# Editing a minibinder against a Mycolicibacterium anti-sigma factor antagonist

The target was an anti-sigma factor antagonist from Mycolicibacterium.

Target sequence: MTTLSAPELPIPMALPHSGLASPPWVGHAARFTGRVLRSSVAVISAEGDIDASNADALTEYTLGRVNGCRGLVLDLGDLNFFSADGFSALHRISVNCARFGTGWAIVPGSAASRVLRICDPQDSLPLADTVEAALRKLTASSPEPG

Starting minibinder sequence: MSEEEAQLMMNIMMASALQKAEANPHLQEEIAEKAAKEFLPPFSKKQIFRYTKKIAPRLTPKERRFVRLFKKIVKEAN

Computed backbone of the complex, before any changes:
């Protein structure tokens, strides 16, 4: 049966927020939340502190929610602290996005920006100032019009 | 190891050392000594000095002071 493309994730009427919400990940120092928008873009948000104790969890939470999506926004704007281990997580996410053709953007906030100044000196990671800017960039280049 | 992979690894290691130094102002020499030990043996002194020169423009004044201490320790290591 090939009359329909696989549908994008439906938006449940029971959710008060846009998109389908994922269960949060709650650790000692950080909290991750996520949702998948109708445009098939995952928006993953992190708050608290990212260090060696939870950097792998950030990677796993993000990649687990991006599967099947056309895009990813990683919102780090609310972090209080972001370690070099957090950058290693971003690098792993970057490699996977490139491997699977997933467009993505990072809203770094001040904490991640301090680390990226050292760790990404050639500005190779796709940064955006706000989640809205990130979404506009990803949806503007989406194949939906094509 | 490619030069790009070495620089990525050194970037991560240096960012970690700088964050520890900022959080622990009274332990600068101890942190720099530990960082130097971690950089040597994966990297030669020549690689490390080239690296520190490359990142210098991106450092704050406090970070430059830490890196100067780190470089002195690397230079004096056997």
């Amino acid at each position: 049966m090939t009359t329909l493309s696989a549908p994008e994730l439906p938006i449940p009427m029971a959710l008060p927020h846009s998109g389908l919400a994922s269960p949060p990940w709650v650790g000692h120092a950080a909290r991750f939340t996520g949702r998948v928008l109708r445009s098939s873009v995952a928006v993953i948000s992190a708050e608290g502190d990212i260090d060696a104790s939870n950097a792998d969890a950030l990677t796993e939470y993000t990649l687990g929610r991006v599967n099947g999506c056309r895009g990813l926004v990683l919102d780090l704007g609310d972090l209080n602290f972001f370690s070099a281990d957090g950058f290693s997580a971003l690098h792993r996410i970057s490699v996977n996005c490139a491997r699977f053709g997933t467009g993505w953007a990072i809203v770094p906030g001040s904490a991640a920006s301090r680390v990226l100044r050292i760790c990404d000196p050639q500005d190779s990671l796709p940064l955006a100032d706000t989640v809205e800017a990130a979404l506009r960039k990803l949806t503007a280049s989406s194949p939906e019009p094509g | 190891m490619s030069e790009e992979e070495a620089q990525l690894m050194m970037n991560i290691m240096m960012a970690s050392a700088l964050q520890k130094a900022e959080a622990n102002p009274h332990l600068q020499e101890e942190i720099a000594e530990k960082a130097a030990k971690e950089f040597l043996p994966p990297f030669s002194k020549k690689q490390i000095f080239r690296y520190t020169k490359k990142i210098a423009p991106r450092l704050t004044p406090k970070e430059r002071r830490f890196v100067r201490l780190f470089k002195k320790i690397v230079k004096e290591a056997n």

All structures and binding outcomes described here were predicted by computation, and none was measured.

## 1. N11Y

The binder bearing N11Y was predicted to underperform the starting design, which remained the reference, the best design so far. N11, in the binder's first helix, had rested against target C119 and hydrogen-bonded to its backbone. With tyrosine, no reliable bound arrangement emerged, perhaps because the ring did not fit where the small amide had.

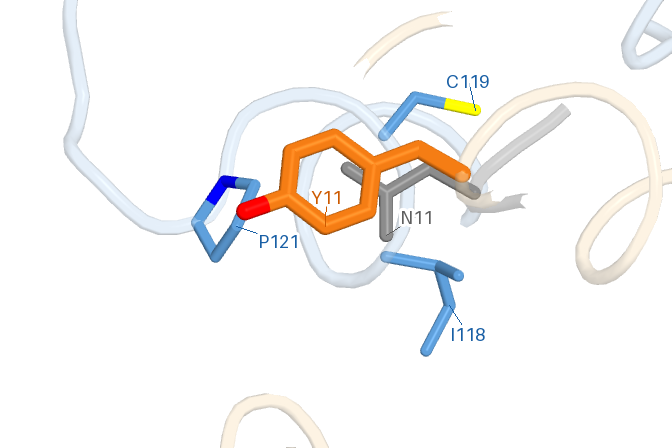
N11Y beside target I118, C119 and P121, with the old side chain in gray, the new one in orange and target residues in blue. In every panel, a dashed line is a polar contact in that particular model; the text follows the consensus of the predictions, so the two can differ.

## 2. I55L

Put simply, I55L made the modelled binder stick to the target much more tightly. In helix 3, isoleucine had made no lasting target contact, whereas leucine reached target I118. The two are equal in size, so moving the branch farther from the backbone probably improved the hydrophobic fit. This variant became the reference.

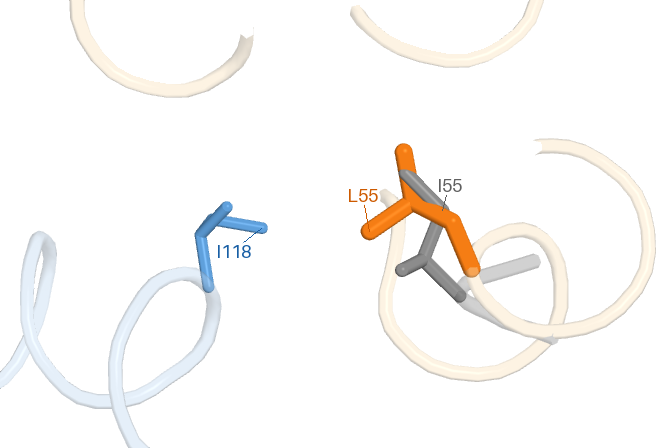
I55L beside target I118.

## 3. E63A

E63A probably impaired binding severely, according to the prediction. In helix 4, binder E63 had formed a salt bridge with target R117. Alanine, short and uncharged, kept no persistent contact, suggesting that the charge pair was an important anchor.

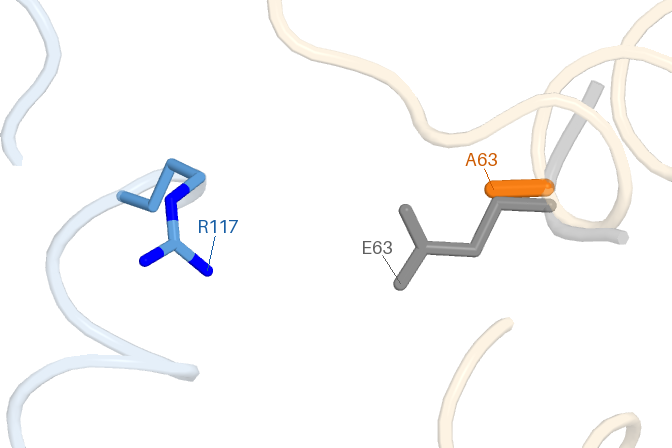
E63A beside target R117.

## 4. E63R

Our calculations indicated that E63R strongly disfavored complex formation. The new arginine hydrogen-bonded to the backbone of target R114 but brought its positive charge near that residue's own. The salt bridge to target R117 disappeared, as did a hydrogen bond from the backbone of binder R58 to R117. This basic patch appeared to need an acidic partner.

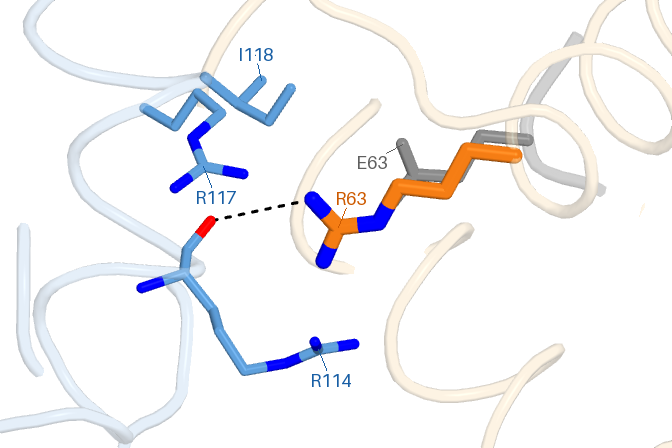
E63R with target R114, R117 and I118.

## 5. N11M/L59D

The predicted outcome of N11M/L59D was a greatly destabilized complex. In the reference, binder N11 lay against target I118 and C119, while the binder's loop residue L59 grazed target R117 and I118. The variant could not be placed with confidence. Lengthening residue 11 or putting a charge near hydrophobic I118 could each have contributed.

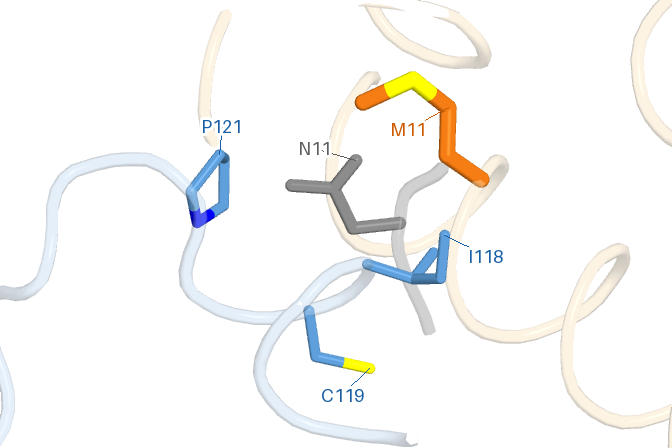
N11M with target I118, C119 and P121, the variant superimposed on the reference pose.

## 6. N11L

After N11L, the computed affinity was much lower. No dependable pose remained to show what became of asparagine's contacts with target I118 and C119. Leucine resembles asparagine in size and branching, so the result suggested that polarity mattered here even beside hydrophobic neighbors.

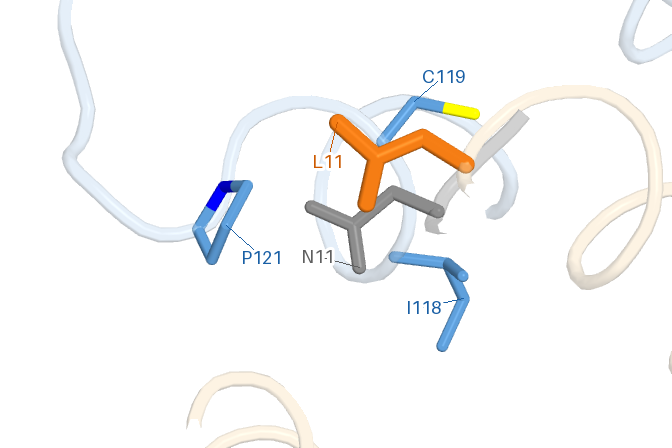
N11L with target I118, C119 and P121.

## 7. L8F/L59K

The binder bearing L8F/L59K was predicted to fall far short of the reference. Binder L8, in helix 1, had nestled against target F87 and H91, and binder L59 had brushed target R117 and I118. The variant's placement was uncertain. Phenylalanine may have crowded the target's rings, or lysine may have been repelled by R117.

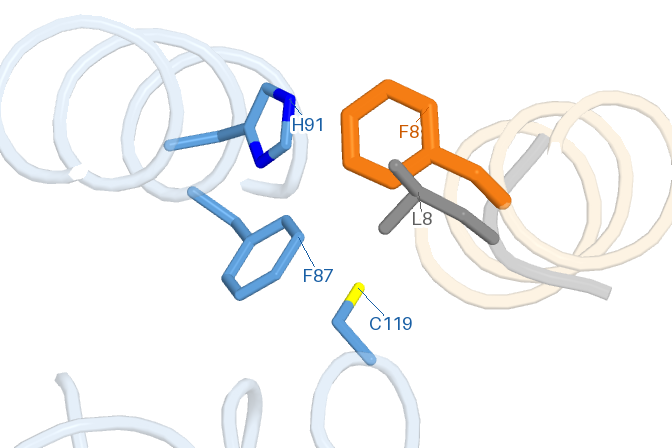
L8F with target F87, H91 and C119.

## 8. N11F/R58W

In short, N11F/R58W was expected to make the binder hold the target far less tightly. In helix 3, binder R58 had hydrogen-bonded with target R117 and leaned on target P121, while binder N11 had met target I118 and C119. Replacing both polar residues with bulky rings left no convincing complex, and the blame could not be divided between them.

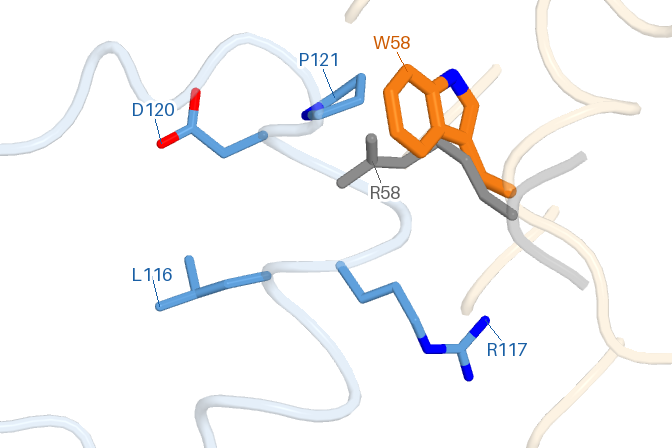
R58W with target L116, R117, D120 and P121.

## 9. A15Y/R58D

Judging by the model, A15Y/R58D probably weakened binding greatly. Binder A15, in helix 1, had touched target I118, and binder R58 had engaged target R117 and P121. No trustworthy pose was found. Tyrosine may have been too bulky, or aspartate too short to replace arginine's packing, despite a charge that might seem to suit R117.

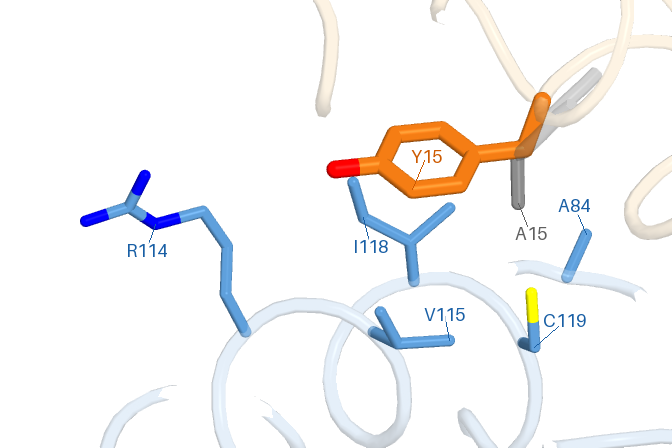
A15Y with target A84, R114, V115, I118 and C119.

## 10. N11V

Our calculations indicated that N11V made complex formation much less favorable. Valine kept the contact with target C119 but lost that with I118, and new packing between binder I12 and target S88 did not compensate. Since even a small replacement fared badly, excess bulk alone seemed unable to explain the sensitivity of position 11.

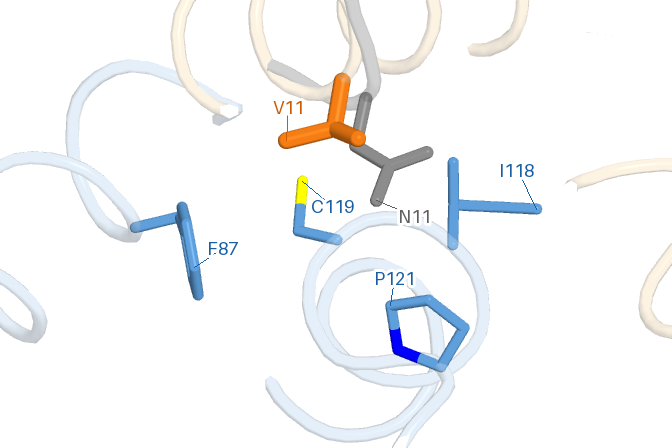
N11V with target F87, I118, C119 and P121.

## 11. Q19Y

The computed outcome of Q19Y was a far less stable complex. In helix 1, binder Q19 had lain against target F81 and S83 and hydrogen-bonded to the backbone of target F82 and A84. The variant had no well-defined binding mode. An amide can both donate and accept hydrogen bonds along an exposed backbone, in a geometry that tyrosine probably could not reproduce.

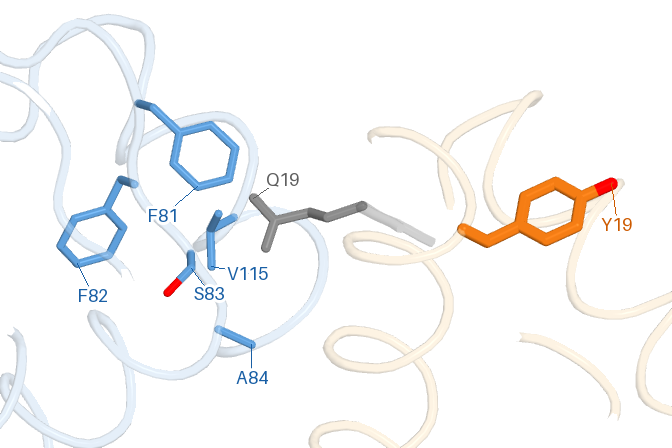
Q19Y with target F81, F82, S83 and A84, the variant superimposed on the reference pose.

## 12. L8F/E63R

After L8F/E63R, the predicted affinity dropped sharply. The edits replaced the binder's partner for target F87 and H91 and reversed the charge facing target R117, leaving no reliable pose. E63R had been very damaging alone, so this variant said little about L8F itself.

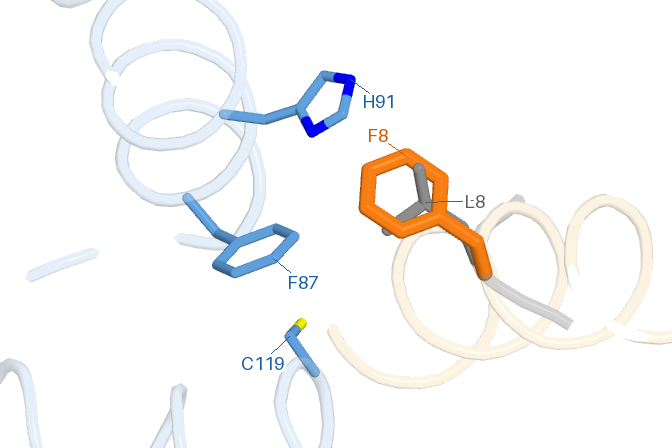
L8F beside target F87, H91 and C119.

## 13. A15V/P57S

The binder bearing A15V/P57S was predicted to perform about like the reference. Where alanine had met only target I118, valine also reached A84, V115 and C119. Binder position 57, in helix 3, made no sustained target contact before or after. Binder L59 gained packing against target I118, while binder L18 lost it. The broader contact brought no clear gain, for reasons the structure left open, and neither edit was kept.

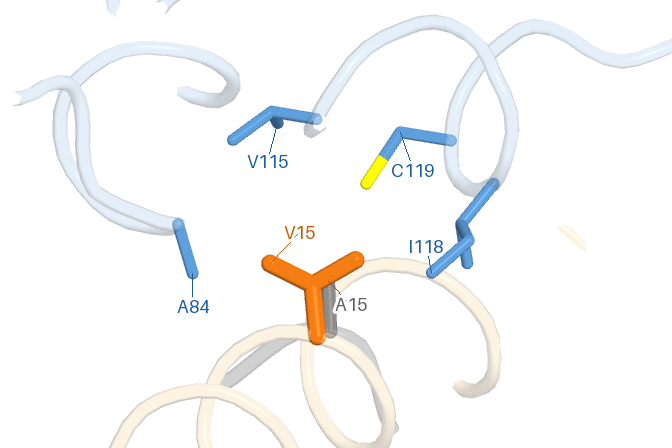
A15V with target A84, V115, I118 and C119.

## 14. I12F/L18Y

Put simply, I12F/L18Y greatly loosened the binder's predicted grip. In helix 1, residue 12 exchanged target F87 for A84, and residue 18 let go of target I118. Binder L8 also traded target F87 for P121, and binder N11 lost target C119. New contacts with target I118, a hydrogen bond from N11 to its backbone and packing from binder L59, did not make up the loss. The larger rings may together have shifted the helix out of its seat.

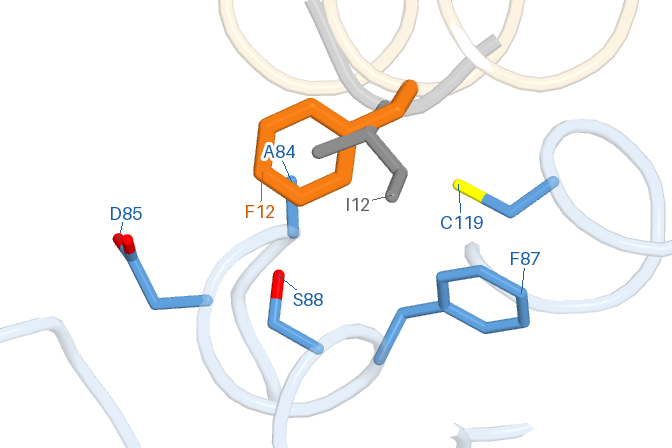
I12F with target A84, D85, F87, S88 and C119.

## 15. Q19E/L55I

Q19E/L55I probably impaired binding badly, as modelled. The variant, which could not be positioned reliably, gave up the leucine that had reached target I118. Glutamate also lacked the hydrogen-bond donor that glutamine could offer the target backbone around F82 and A84. Undoing I55L was expected to be costly anyway, so the share due to Q19E remained unknown.

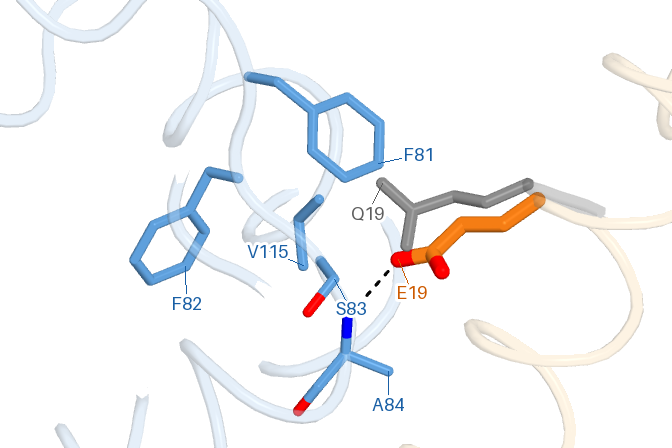
Q19E with target F81, F82, S83 and A84.

## 16. N11Q

Our calculations indicated that N11Q heavily disfavored association with the target. Glutamine preserved the amide that had sat by target I118 and C119 but extended it by a methylene group, and no credible pose resulted. Position 11 therefore seemed to need asparagine's length as well as its polarity.

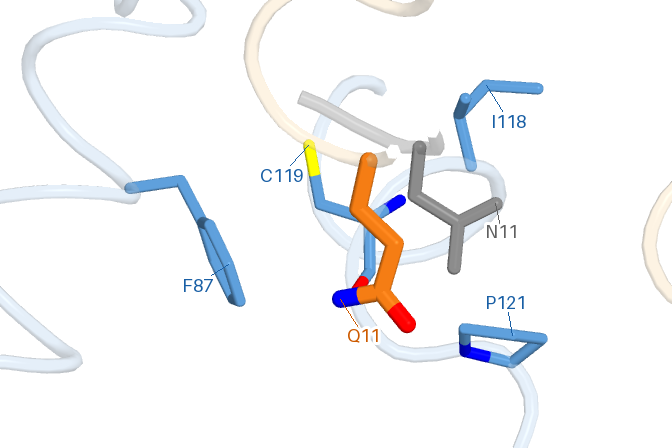
N11Q with target F87, I118, C119 and P121.

## 17. L8T/L18H

The modelled outcome of L8T/L18H was a severely destabilized complex. Threonine only skimmed target F87 and H91, where leucine had packed, and histidine did not maintain residue 18's contact with target I118. Binder R58 also lost its hydrogen bond to the backbone of target R117. Reduced hydrophobic contact along helix 1 was a plausible cause, though neither edit was tested alone.

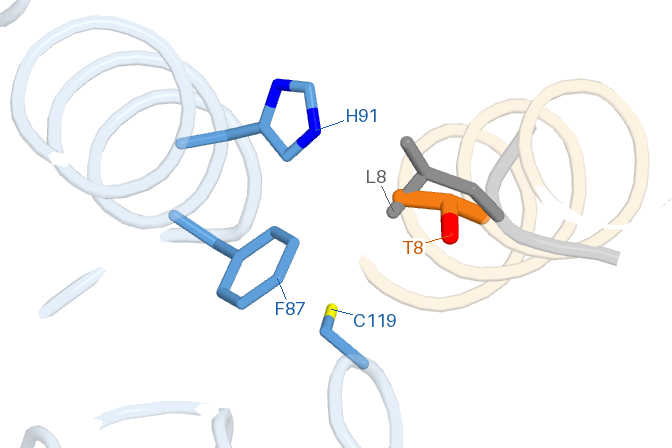
L8T with target F87, H91 and C119.

## 18. N11F/A15D

After N11F/A15D, the expected affinity was far lower. Both original binder residues had contacted target I118, with N11 also touching target C119, and the variant's bound position was unresolved. A ring at position 11 had already fared poorly, and aspartate at position 15 may have added the cost of burying a charge against a nonpolar surface.

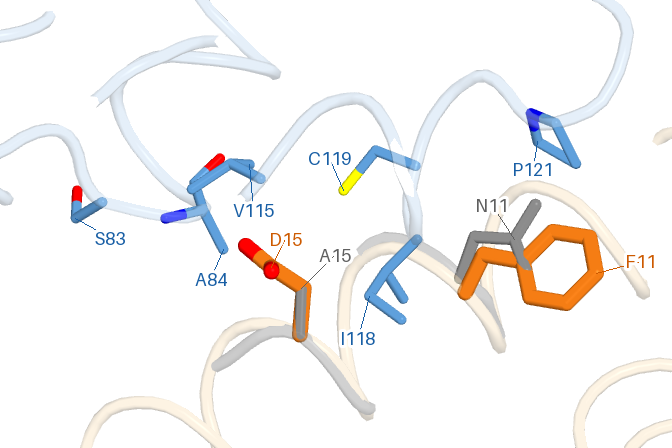
N11F/A15D with target A84, V115, I118, C119 and P121, the variant superimposed on the reference pose.

## 19. A15M/L59F

The binder bearing A15M/L59F was predicted to outperform the reference by a wide margin. Methionine extended alanine's contact with target I118 to A84, V115 and C119. In the binder's loop, phenylalanine settled against target I118, which leucine had only grazed, while binder L18 lost its contact there.

A flexible methionine and a broad aromatic ring plausibly covered this hydrophobic patch more fully. However, A15V/P57S had produced a similar contact pattern without a gain, so the list of neighbors alone did not explain the result, and neither edit could take sole credit. Both were carried forward.

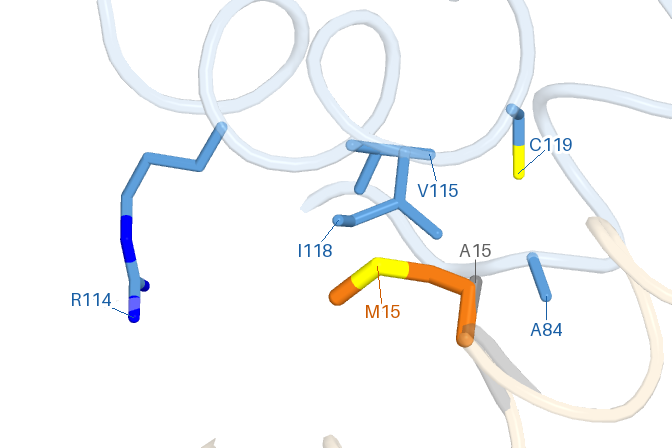
A15M with target A84, R114, V115, I118 and C119.

## The final design and the target's preferences

The best design overall carried A15M/I55L/L59F. It had a confidently modelled interface and was predicted to bind far better than the starting design.

Final sequence: MSEEEAQLMMNIMMMSALQKAEANPHLQEEIAEKAAKEFLPPFSKKQIFRYTKKLAPRFTPKERRFVRLFKKIVKEAN

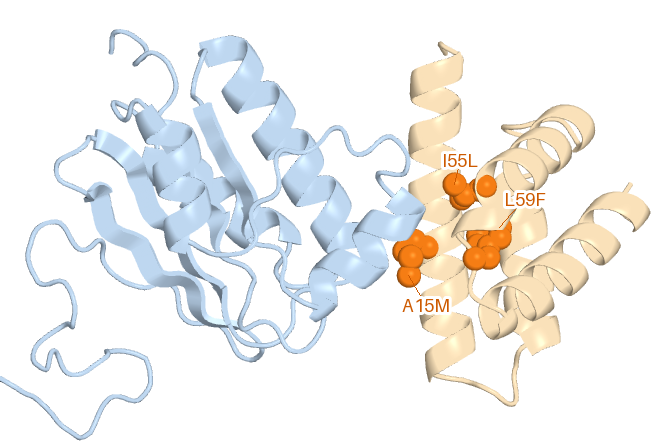
The whole final complex, with the target in pale blue, the binder in pale orange and the side chains changed by A15M/I55L/L59F as orange spheres.

The predictions favored well-fitted hydrophobic side chains around target I118. Binder M15 covered the patch formed by target A84, V115, I118 and C119, and binder F59 also met I118, although their benefit was seen only as a pair. Leucine was preferred to isoleucine at binder position 55, where it first contacted target I118 and, in the final design, P121. Aliphatic L8 and I12 on the binder covered target F87, with L8 also reaching H91.

Around this core, the predictions favored keeping the binder's polar residues: asparagine at 11 beside target C119, glutamine at 19 for the backbone of target F82 and A84, and glutamate at 63 for target R117. Binder R58 engaged target R117 and P121 but was changed only in paired edits. Binder E22 formed a salt bridge with target R114 and was never varied.

The clearest changes to avoid were replacing binder N11, even conservatively, putting tyrosine at 19, and removing or reversing the charge at 63. Paired edits argued more tentatively against rings at 8, 12 and 18, tyrosine or aspartate at 15, and charges at 59. Overall, the predictions favored a binder that filled out its nonpolar contact with the target while leaving its polar anchors intact.